# Designing a minibinder for a Methylophilus response regulatory domain-containing protein

The target is a response regulatory domain-containing protein from Methylophilus.

Target sequence: MNILIVEDDLDTREILSELLELQGHAIVTASEAHHALDILRQPSAIDLLITDVSLPGMSGIELAKISKTIQPAIGIMVCSGYGEQHCEALPFSVEWSQKPLEMDAFMAAIERFSGTRQ

Starting binder sequence: SLFARFVYAMSNIVRAYRRGEITAEEALRRFRNLLIEMKRRGLTKREILAVIRTFKYEIRQAAKSDPSIDPRDTRLMLRTGNELERIVAASN

Co-folded model of the target and the binder:
């Protein structure tokens, strides 16, 4: 899959990229939502957006909504921390991941997403 | 994949520590044995280093989010993880 990871924490961004590359995915990263949107506006299809709820300047939920507008087929995974529960009903499916990330559960969720889209 | 199963095994060790089922010392003993098994099973240096870095990541994240974790355990586990990373990076 072509995966866009939006994460402002360098440690998290680097480890997620490494693990998913080792799983055979093509990874692009952004540290904030504006850069992610610039990437999404390029011709290359992104199969999955992985975003943190808390981003500088824009929530990951708002980023997900805009991303669906730009690339309607894009899958959405949102990583939320303690107390960052999102109650808003969304017009599209979202895969939720609880922080702190347990990497085995995270990788299993990616595999389920990959299998569903195939 | 075999790599994913070793990531699962590593995360299980961290979970057992966080649940209070094992000590930090026992977690590290199990982690060292996991790395030995990874090498025996023919996982690449890159894959073994990725598991060590992921172990350190999970320990750092747990320490940030769980105030019940003893900071001495965090220091021990991260120091040991750094040492293991150096050893594997220098090996054939």
């Amino acid at each position: 899959m072509n995966i866009l990871i939006v994460e402002d924490d360098l440690d998290t961004r680097e480890i997620l990229s490494e693990l998913l590359e080792l799983q055979g995915h093509a990874i692009v990263t952004a540290s904030e939502a504006h850069h992610a949107l610039d990437i999404l506006r390029q011709p290359s299809a992104i199969d999955l957006l992985i975003t943190d709820v808390s981003l500088p300047g824009m929530s990951g939920i708002e980023l997900a909504k805009i991303s669906k507008t730009i690339q309607p087929a894009i899958g959405i995974m949102v990583c939320s921390g303690y107390g960052e529960q999102h109650c808003e009903a969304l017009p599209f499916s979202v895969e939720w991941s609880q922080k702190p990330l347990e990497m085995d559960a995270f990788m299993a969720a990616i595999e389920r997403f990959s299998g569903t889209r195939q | 994949s075999l790599f994913a199963r070793f990531v699962y095994a590593m995360s299980n060790i961290v979970r057992a520590y966080r649940r209070g089922e094992i000590t930090a010392e026992e977690a590290l003993r199990r982690f060292r044995n996991l790395l030995i098994e990874m090498k025996r099973r023919g996982l690449t240096k890159r894959e073994i280093l990725a598991v060590i870095r992921t172990f350190k990541y999970e320990i750092r994240q747990a320490a940030k989010s769980d105030p019940s974790i003893d900071p001495r355990d965090t220091r021990l586990m991260l120091r040991t993880g750094n040492e293991l990373e150096r050893i594997v990076a220098a090996s054939n």

All structures and effects described here come from computation, not from experiment.

## Helix 3 and the target's Met103

Trial 1 mutates glutamate 47 to phenylalanine in the binder's helix 3. Predicted binding resembles that of the starting design, which stays in place. The ring rests against the target's Leu22, which the glutamate only grazed, but neighbouring binder Arg46 loses its salt bridges to target Glu18 and Glu21. Gain and loss may cancel.

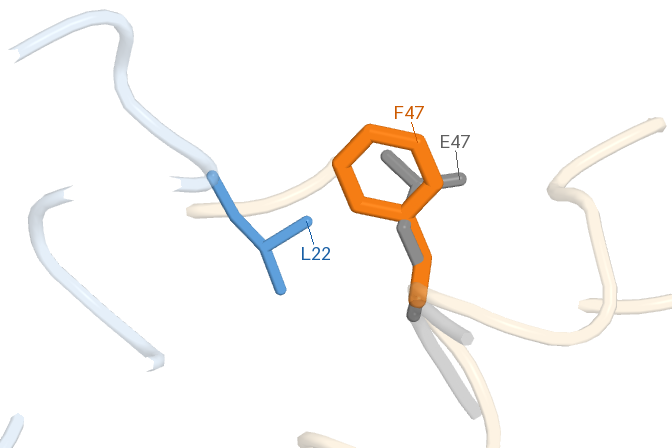
Glutamate 47 to phenylalanine beside target Leu22, with the old side chain gray, the new one orange and target residues blue. Here and below, any dashes link polar atoms that lie close in one sampled model; the text follows the consensus of the predictions, so the two can differ.

Trial 2 changes threonine 54 to aspartate, also in helix 3. The binder is predicted to grip the target far worse, and no reliable complex emerges. The threonine lies against the target's Met103, so the likely problem is a charge forced into nonpolar surroundings.

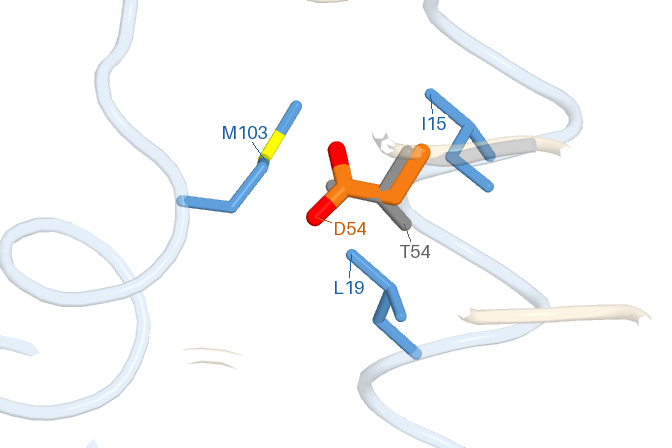
Threonine 54 to aspartate, with target Ile15, Leu19 and Met103.

Trial 3 changes glutamate 58 to proline, one turn further along. The mutation is predicted to be affinity-neutral and is not kept. A hydrogen bond to the backbone of target Met103 disappears, while binder Thr54 gains contact with target Leu19. That hydrogen bond appears dispensable.

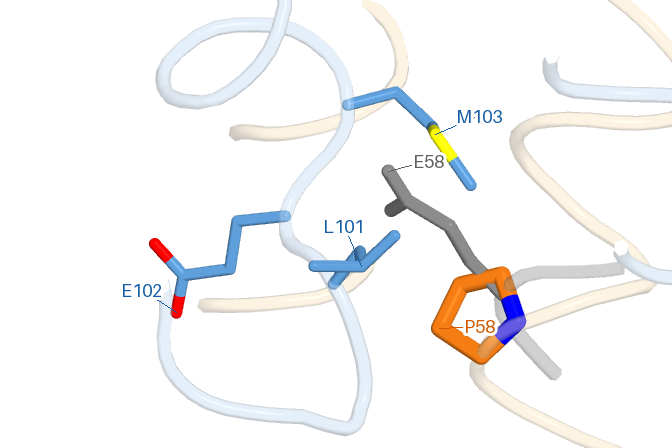
Glutamate 58 to proline, with target Leu101, Glu102 and Met103.

Trial 4 combines arginine 18 to glycine in helix 1 with tyrosine 57 to tryptophan in helix 3. The variant is predicted to bind worse. Tryptophan keeps the tyrosine's contacts with target Asp11, Thr12, Ile15 and Met103 and adds Leu101. Glycine gives up a faint contact with target Pro100, and binder Phe3 loses target Met107. The bulkier ring may shift the binder, or glycine may loosen its helix, but the pair cannot be separated.

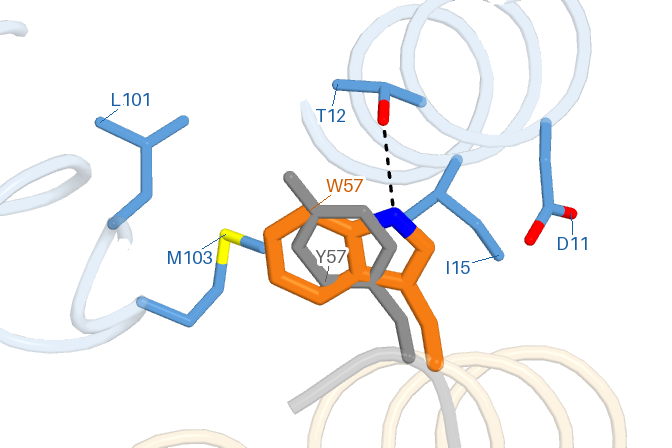
Tyrosine 57 to tryptophan, with target Asp11, Thr12, Ile15, Leu101 and Met103.

Trial 5 changes arginine 18 to tryptophan and tyrosine 57 to asparagine. Predicted binding deteriorates sharply, leaving no dependable pose. A small polar asparagine probably cannot cover the surface that the ring occupied, although the tryptophan may share responsibility.

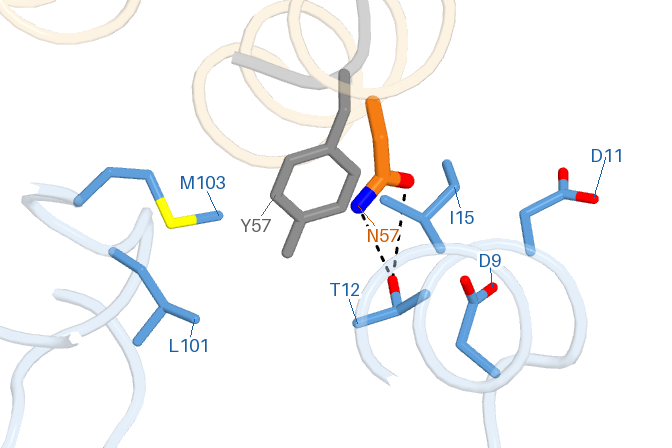
Tyrosine 57 to asparagine, with target Asp9, Asp11, Thr12, Ile15, Leu101 and Met103.

## The flanks of the interface

Trial 6 changes lysine 64 to glutamate, late in helix 3. Computed binding resembles that of the best design so far, still the starting sequence. Neither side chain makes lasting contact with the target, which may explain why the charge reversal is tolerated.

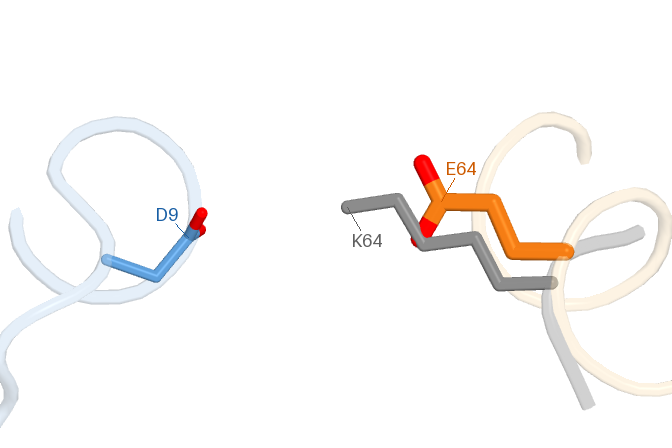
Lysine 64 to glutamate, with target Asp9.

Trial 7 pairs phenylalanine 3 to glutamine in helix 1 with arginine 60 to histidine in helix 3. The modelled grip is far worse, and the binder finds no convincing placement. Phe3 covered the target's Leu19, Leu22 and Met107, while Arg60 formed a salt bridge with its Asp11. Polar glutamine suits that greasy patch poorly, and histidine is shorter than arginine and mostly uncharged, so either mutation could be costly.

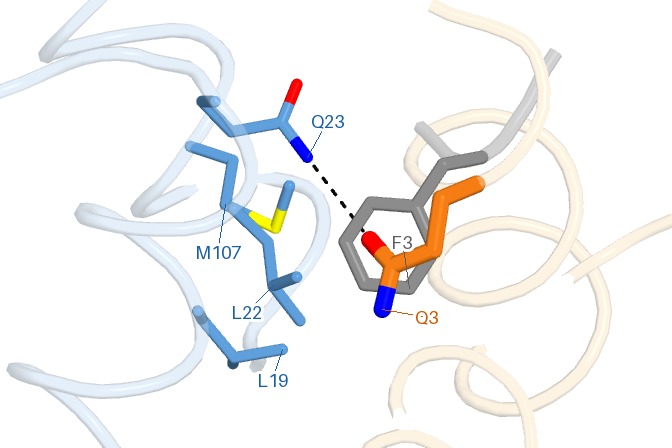
Phenylalanine 3 to glutamine, with target Leu19, Leu22, Gln23 and Met107.

Trial 8 changes arginine 46 to tyrosine and arginine 53 to tyrosine, both in helix 3. The pair is predicted to be strongly affinity-reducing, with no trustworthy complex. Arg46 paired with target Glu18 and Glu21 and touched Leu22, while Arg53 brushed target Ile15. Exchanging flexible positive side chains for bulky neutral rings plausibly suits this acidic surface badly, though neither mutation is tested alone.

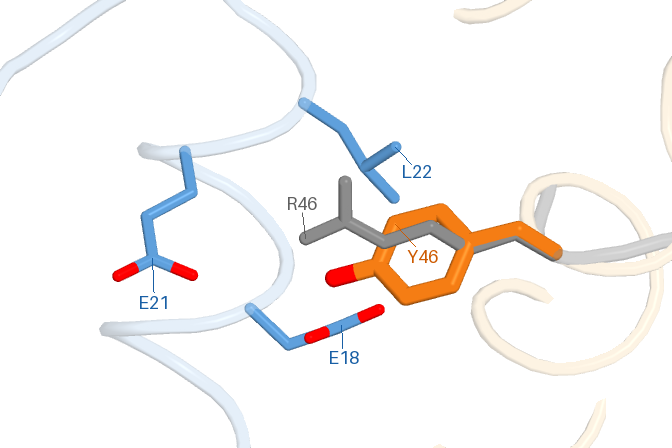
Arginine 46 to tyrosine, overlaid on the earlier design's pose, with target Glu18, Glu21 and Leu22.

## Helix 2 and the start of helix 1

Trial 9 changes arginine 32 to glutamate in helix 2. The variant is predicted to bind better and becomes the best design so far. Neither residue holds a contact with the target. Binder Ser1 gains a hydrogen bond to target Gln23, but the contacts do not explain how the mutation helps.

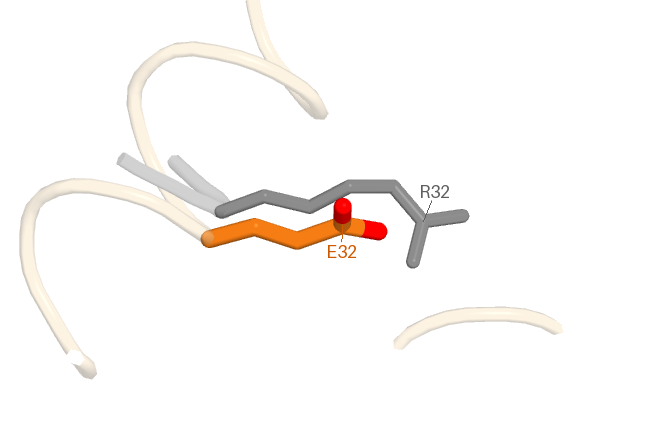
Arginine 32 to glutamate, with no target residue near enough to draw.

Trial 10 adds alanine 4 to leucine in helix 1. Predicted binding improves, and the mutation is carried forward alongside Glu32. Alanine scarcely reached the target's Gln23 and Met107, whereas leucine fits against both and extends to Glu111. Binder Phe3 and Val7 lose contact with Met107, and binder Arg18 gains a salt bridge to target Glu102. The larger nonpolar side chain probably fills space that alanine left empty.

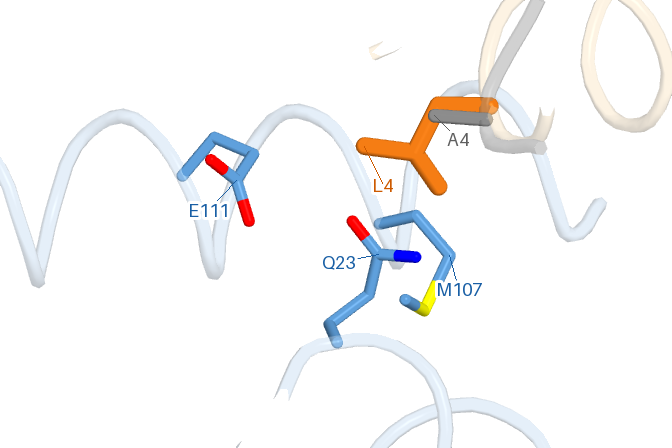
Alanine 4 to leucine, with target Gln23, Met107 and Glu111.

## The aromatic site and the target's acidic residues

Trial 11 changes tyrosine 57 to phenylalanine. Predicted binding is similar to that of the best design so far, which remains unchanged. The hydrogen bond to target Thr12 goes, but the ring still meets Asp11, Thr12, Ile15 and Met103. The ring therefore seems to matter more than its hydroxyl.

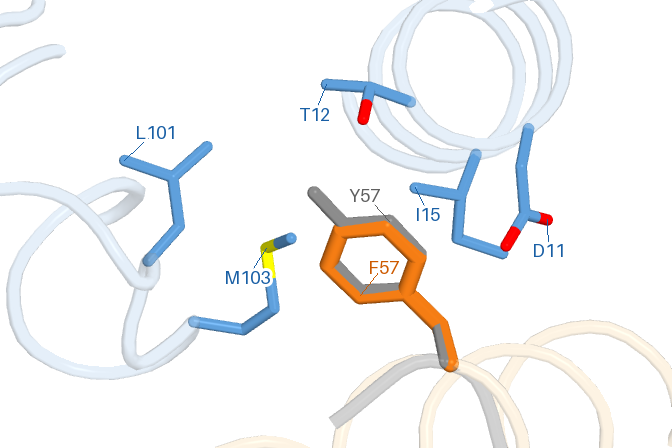
Tyrosine 57 to phenylalanine, with target Asp11, Thr12, Ile15, Leu101 and Met103.

Trial 12 combines tyrosine 8 to isoleucine with arginine 15 to histidine, both in helix 1. This binder is expected to grip the target worse. Isoleucine preserves the tyrosine's contact with target Asp104. Histidine touches target Glu102 and hydrogen-bonds to Asp104, where arginine formed salt bridges with both. Lost charge pairing is a reasonable explanation, though position 8 may contribute.

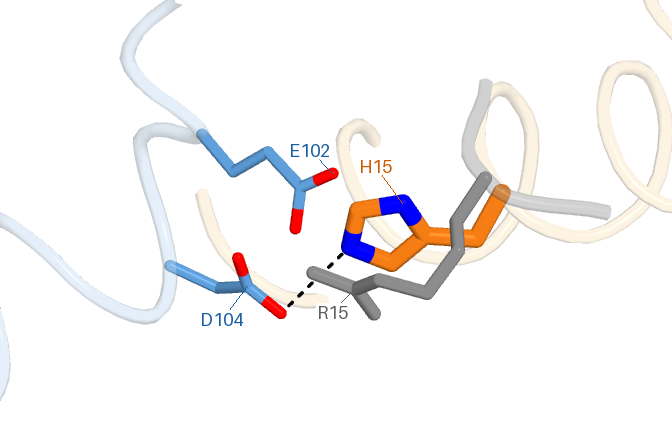
Arginine 15 to histidine, with target Glu102 and Asp104.

Trial 13 changes arginine 46 to lysine. The mutation is computed to be affinity-neutral and is set aside. Lysine keeps the contact with target Leu22 but not the salt bridges to Glu18 and Glu21. Binder Arg53 now pairs with Glu18, suggesting that nearby positive charge can compensate.

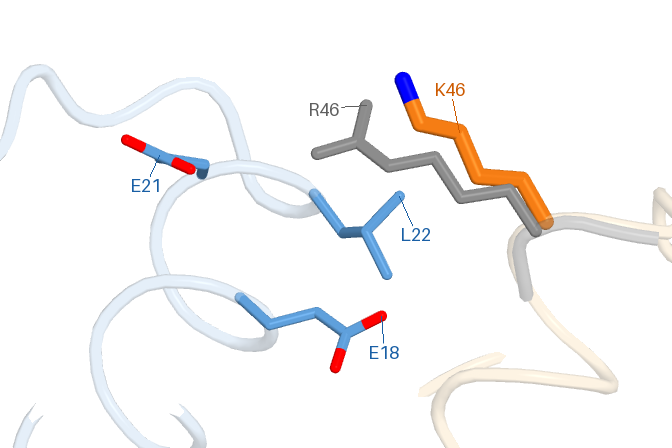
Arginine 46 to lysine, with target Glu18, Glu21 and Leu22.

Trial 14 changes arginine 53 to glutamate. The variant is predicted to bind far worse. Both side chains only skim the target's Ile15, so direct contacts do not account for the drop. Since the previous trial places target Glu18 within reach of this position, repulsion between negative charges is a plausible cause.

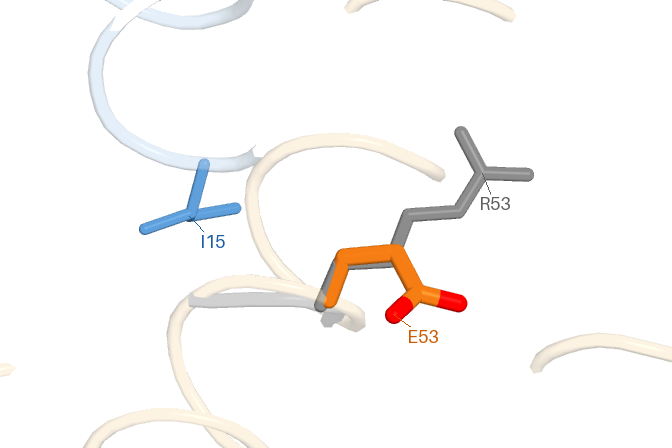
Arginine 53 to glutamate, with target Ile15.

Trial 15 returns to helix 1 with leucine 4 to tyrosine. Predicted binding holds steady, and leucine is retained. Tyrosine keeps target Met107 but trades Gln23 and Glu111 for Asp104, hydrogen-bonding to its backbone. Binder Phe3 and Val7 regain Met107, while Ser1, Ser11 and Arg18 lose polar interactions. The site apparently accepts different large side chains.

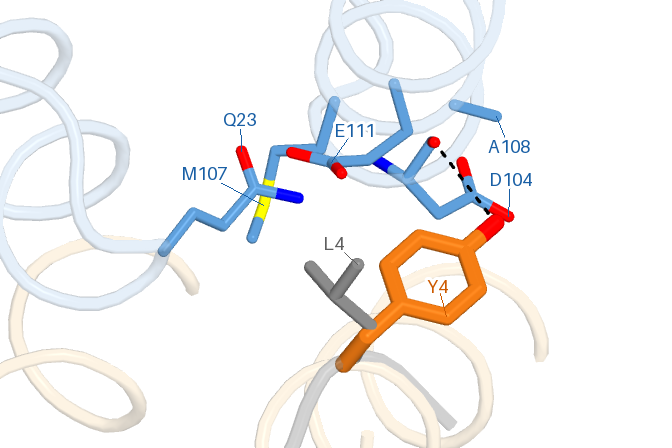
Leucine 4 to tyrosine, with target Gln23, Asp104, Met107, Ala108 and Glu111.

Trial 16 changes arginine 15 to glutamate. Predicted binding trails that of the best design so far. The salt bridges to target Glu102 and Asp104 vanish, and binder Ser11 and Arg18 also lose their hold on these residues. This single mutation supports the inference from trial 12 that the acidic pair favors a positive partner.

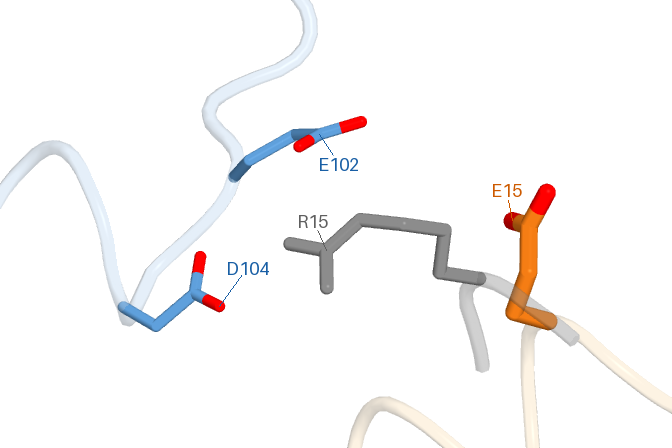
Arginine 15 to glutamate, with target Glu102 and Asp104.

## The nonpolar surface from Leu22 to Met103

Trial 17 combines tyrosine 57 to phenylalanine with glutamate 58 to leucine. The binder is predicted to grip the target better, and both mutations enter the best design so far. Phenylalanine again keeps the ring contacts without the hydrogen bond to target Thr12. Leucine lies against target Met103, giving up the glutamate's backbone hydrogen bond, and binder Gln61 now touches target Pro100 and hydrogen-bonds to the backbone of Leu101.

Because Phe57 alone was neutral on the same background, the gain points to Leu58, by itself or together with the ring. A nonpolar side chain probably suits methionine better than a charged one, and the neutral proline of trial 3 offered no steady contact there.

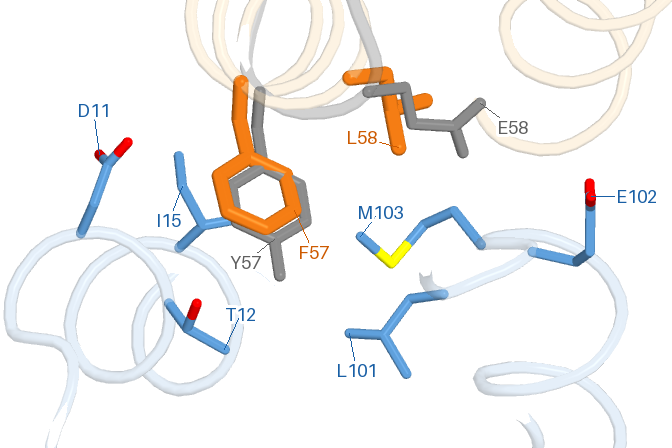
Tyrosine 57 to phenylalanine and glutamate 58 to leucine, with target Asp11, Thr12, Ile15, Leu101, Glu102 and Met103.

Trial 18 pairs phenylalanine 3 to isoleucine with threonine 54 to leucine. The combination is predicted to be affinity-reducing. Leu54 adds target Ile15 and Leu19 to its contact with Met103, but binder Phe57 loses Met103. Ile3 loses target Leu19 and only grazes Leu22 and Gln23. Poorer coverage at position 3 or crowding at position 54 could be responsible.

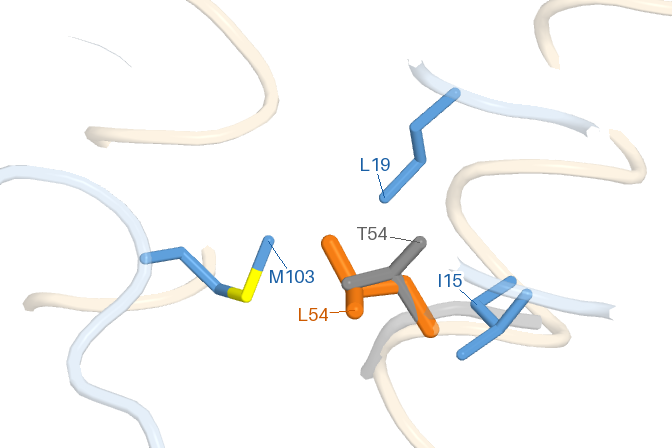
Threonine 54 to leucine, with target Ile15, Leu19 and Met103.

Trial 19 combines phenylalanine 3 to tyrosine with arginine 15 to glutamate. The variant is predicted to bind far worse. Tyr3 keeps target Leu22 but loses Leu19, Glu15 again forfeits the salt bridges, and binder Thr54 leaves target Met103. The drop exceeds that for Glu15 alone, hinting that a hydroxyl is unwelcome near the leucines, although the background has changed since trial 16.

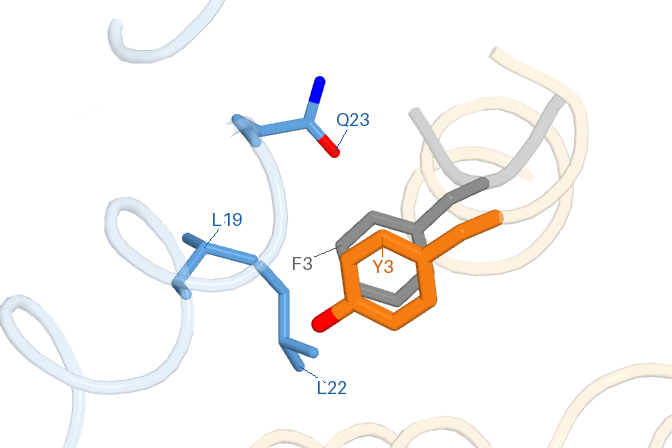
Phenylalanine 3 to tyrosine, with target Leu19, Leu22 and Gln23.

## The complete interface

The best design overall comes from trial 17 and carries alanine 4 to leucine, arginine 32 to glutamate, tyrosine 57 to phenylalanine and glutamate 58 to leucine. It is predicted to bind far better than the starting design, with a confidently modelled interface.

Final binder sequence: SLFLRFVYAMSNIVRAYRRGEITAEEALRRFENLLIEMKRRGLTKREILAVIRTFKFLIRQAAKSDPSIDPRDTRLMLRTGNELERIVAASN

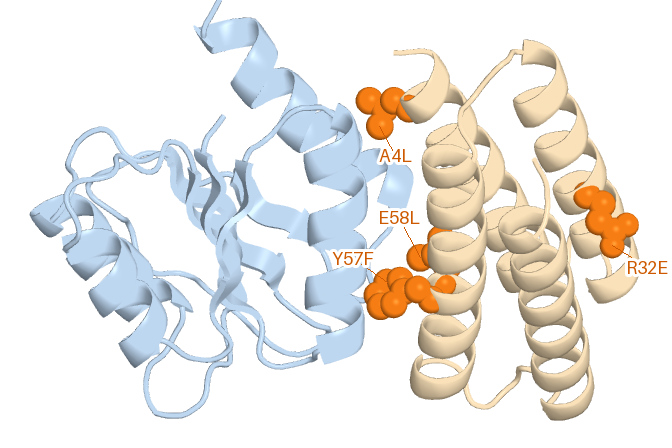
The final complex, with the target pale blue, the binder pale orange and side chains that differ from the start as orange spheres.

The predictions favor a binder that covers the target's nonpolar surface closely. On the binder, that means phenylalanine at position 3 against target Leu19 and Leu22, and a large residue such as leucine or tyrosine at 4 against Met107. Target Met103 is best served by threonine at binder position 54, a phenylalanine or tyrosine ring at 57 and leucine at 58.

Around this core, the predictions favor positive charge. Binder Arg15 pairs with target Glu102 and Asp104, and arginine or lysine at 46, together with Arg53, complements the region around target Glu18 and Glu21. Binder Arg18 and Arg60 meet target Glu102 and Asp11, respectively, though neither is tested alone. Glu32 is favored for reasons the contacts leave open.

The clearest things to avoid are acidic residues at binder positions 15, 53 and 54. Replacing Phe3, or putting tryptophan or asparagine at 57, also looks unfavorable, though that evidence comes only from paired mutations.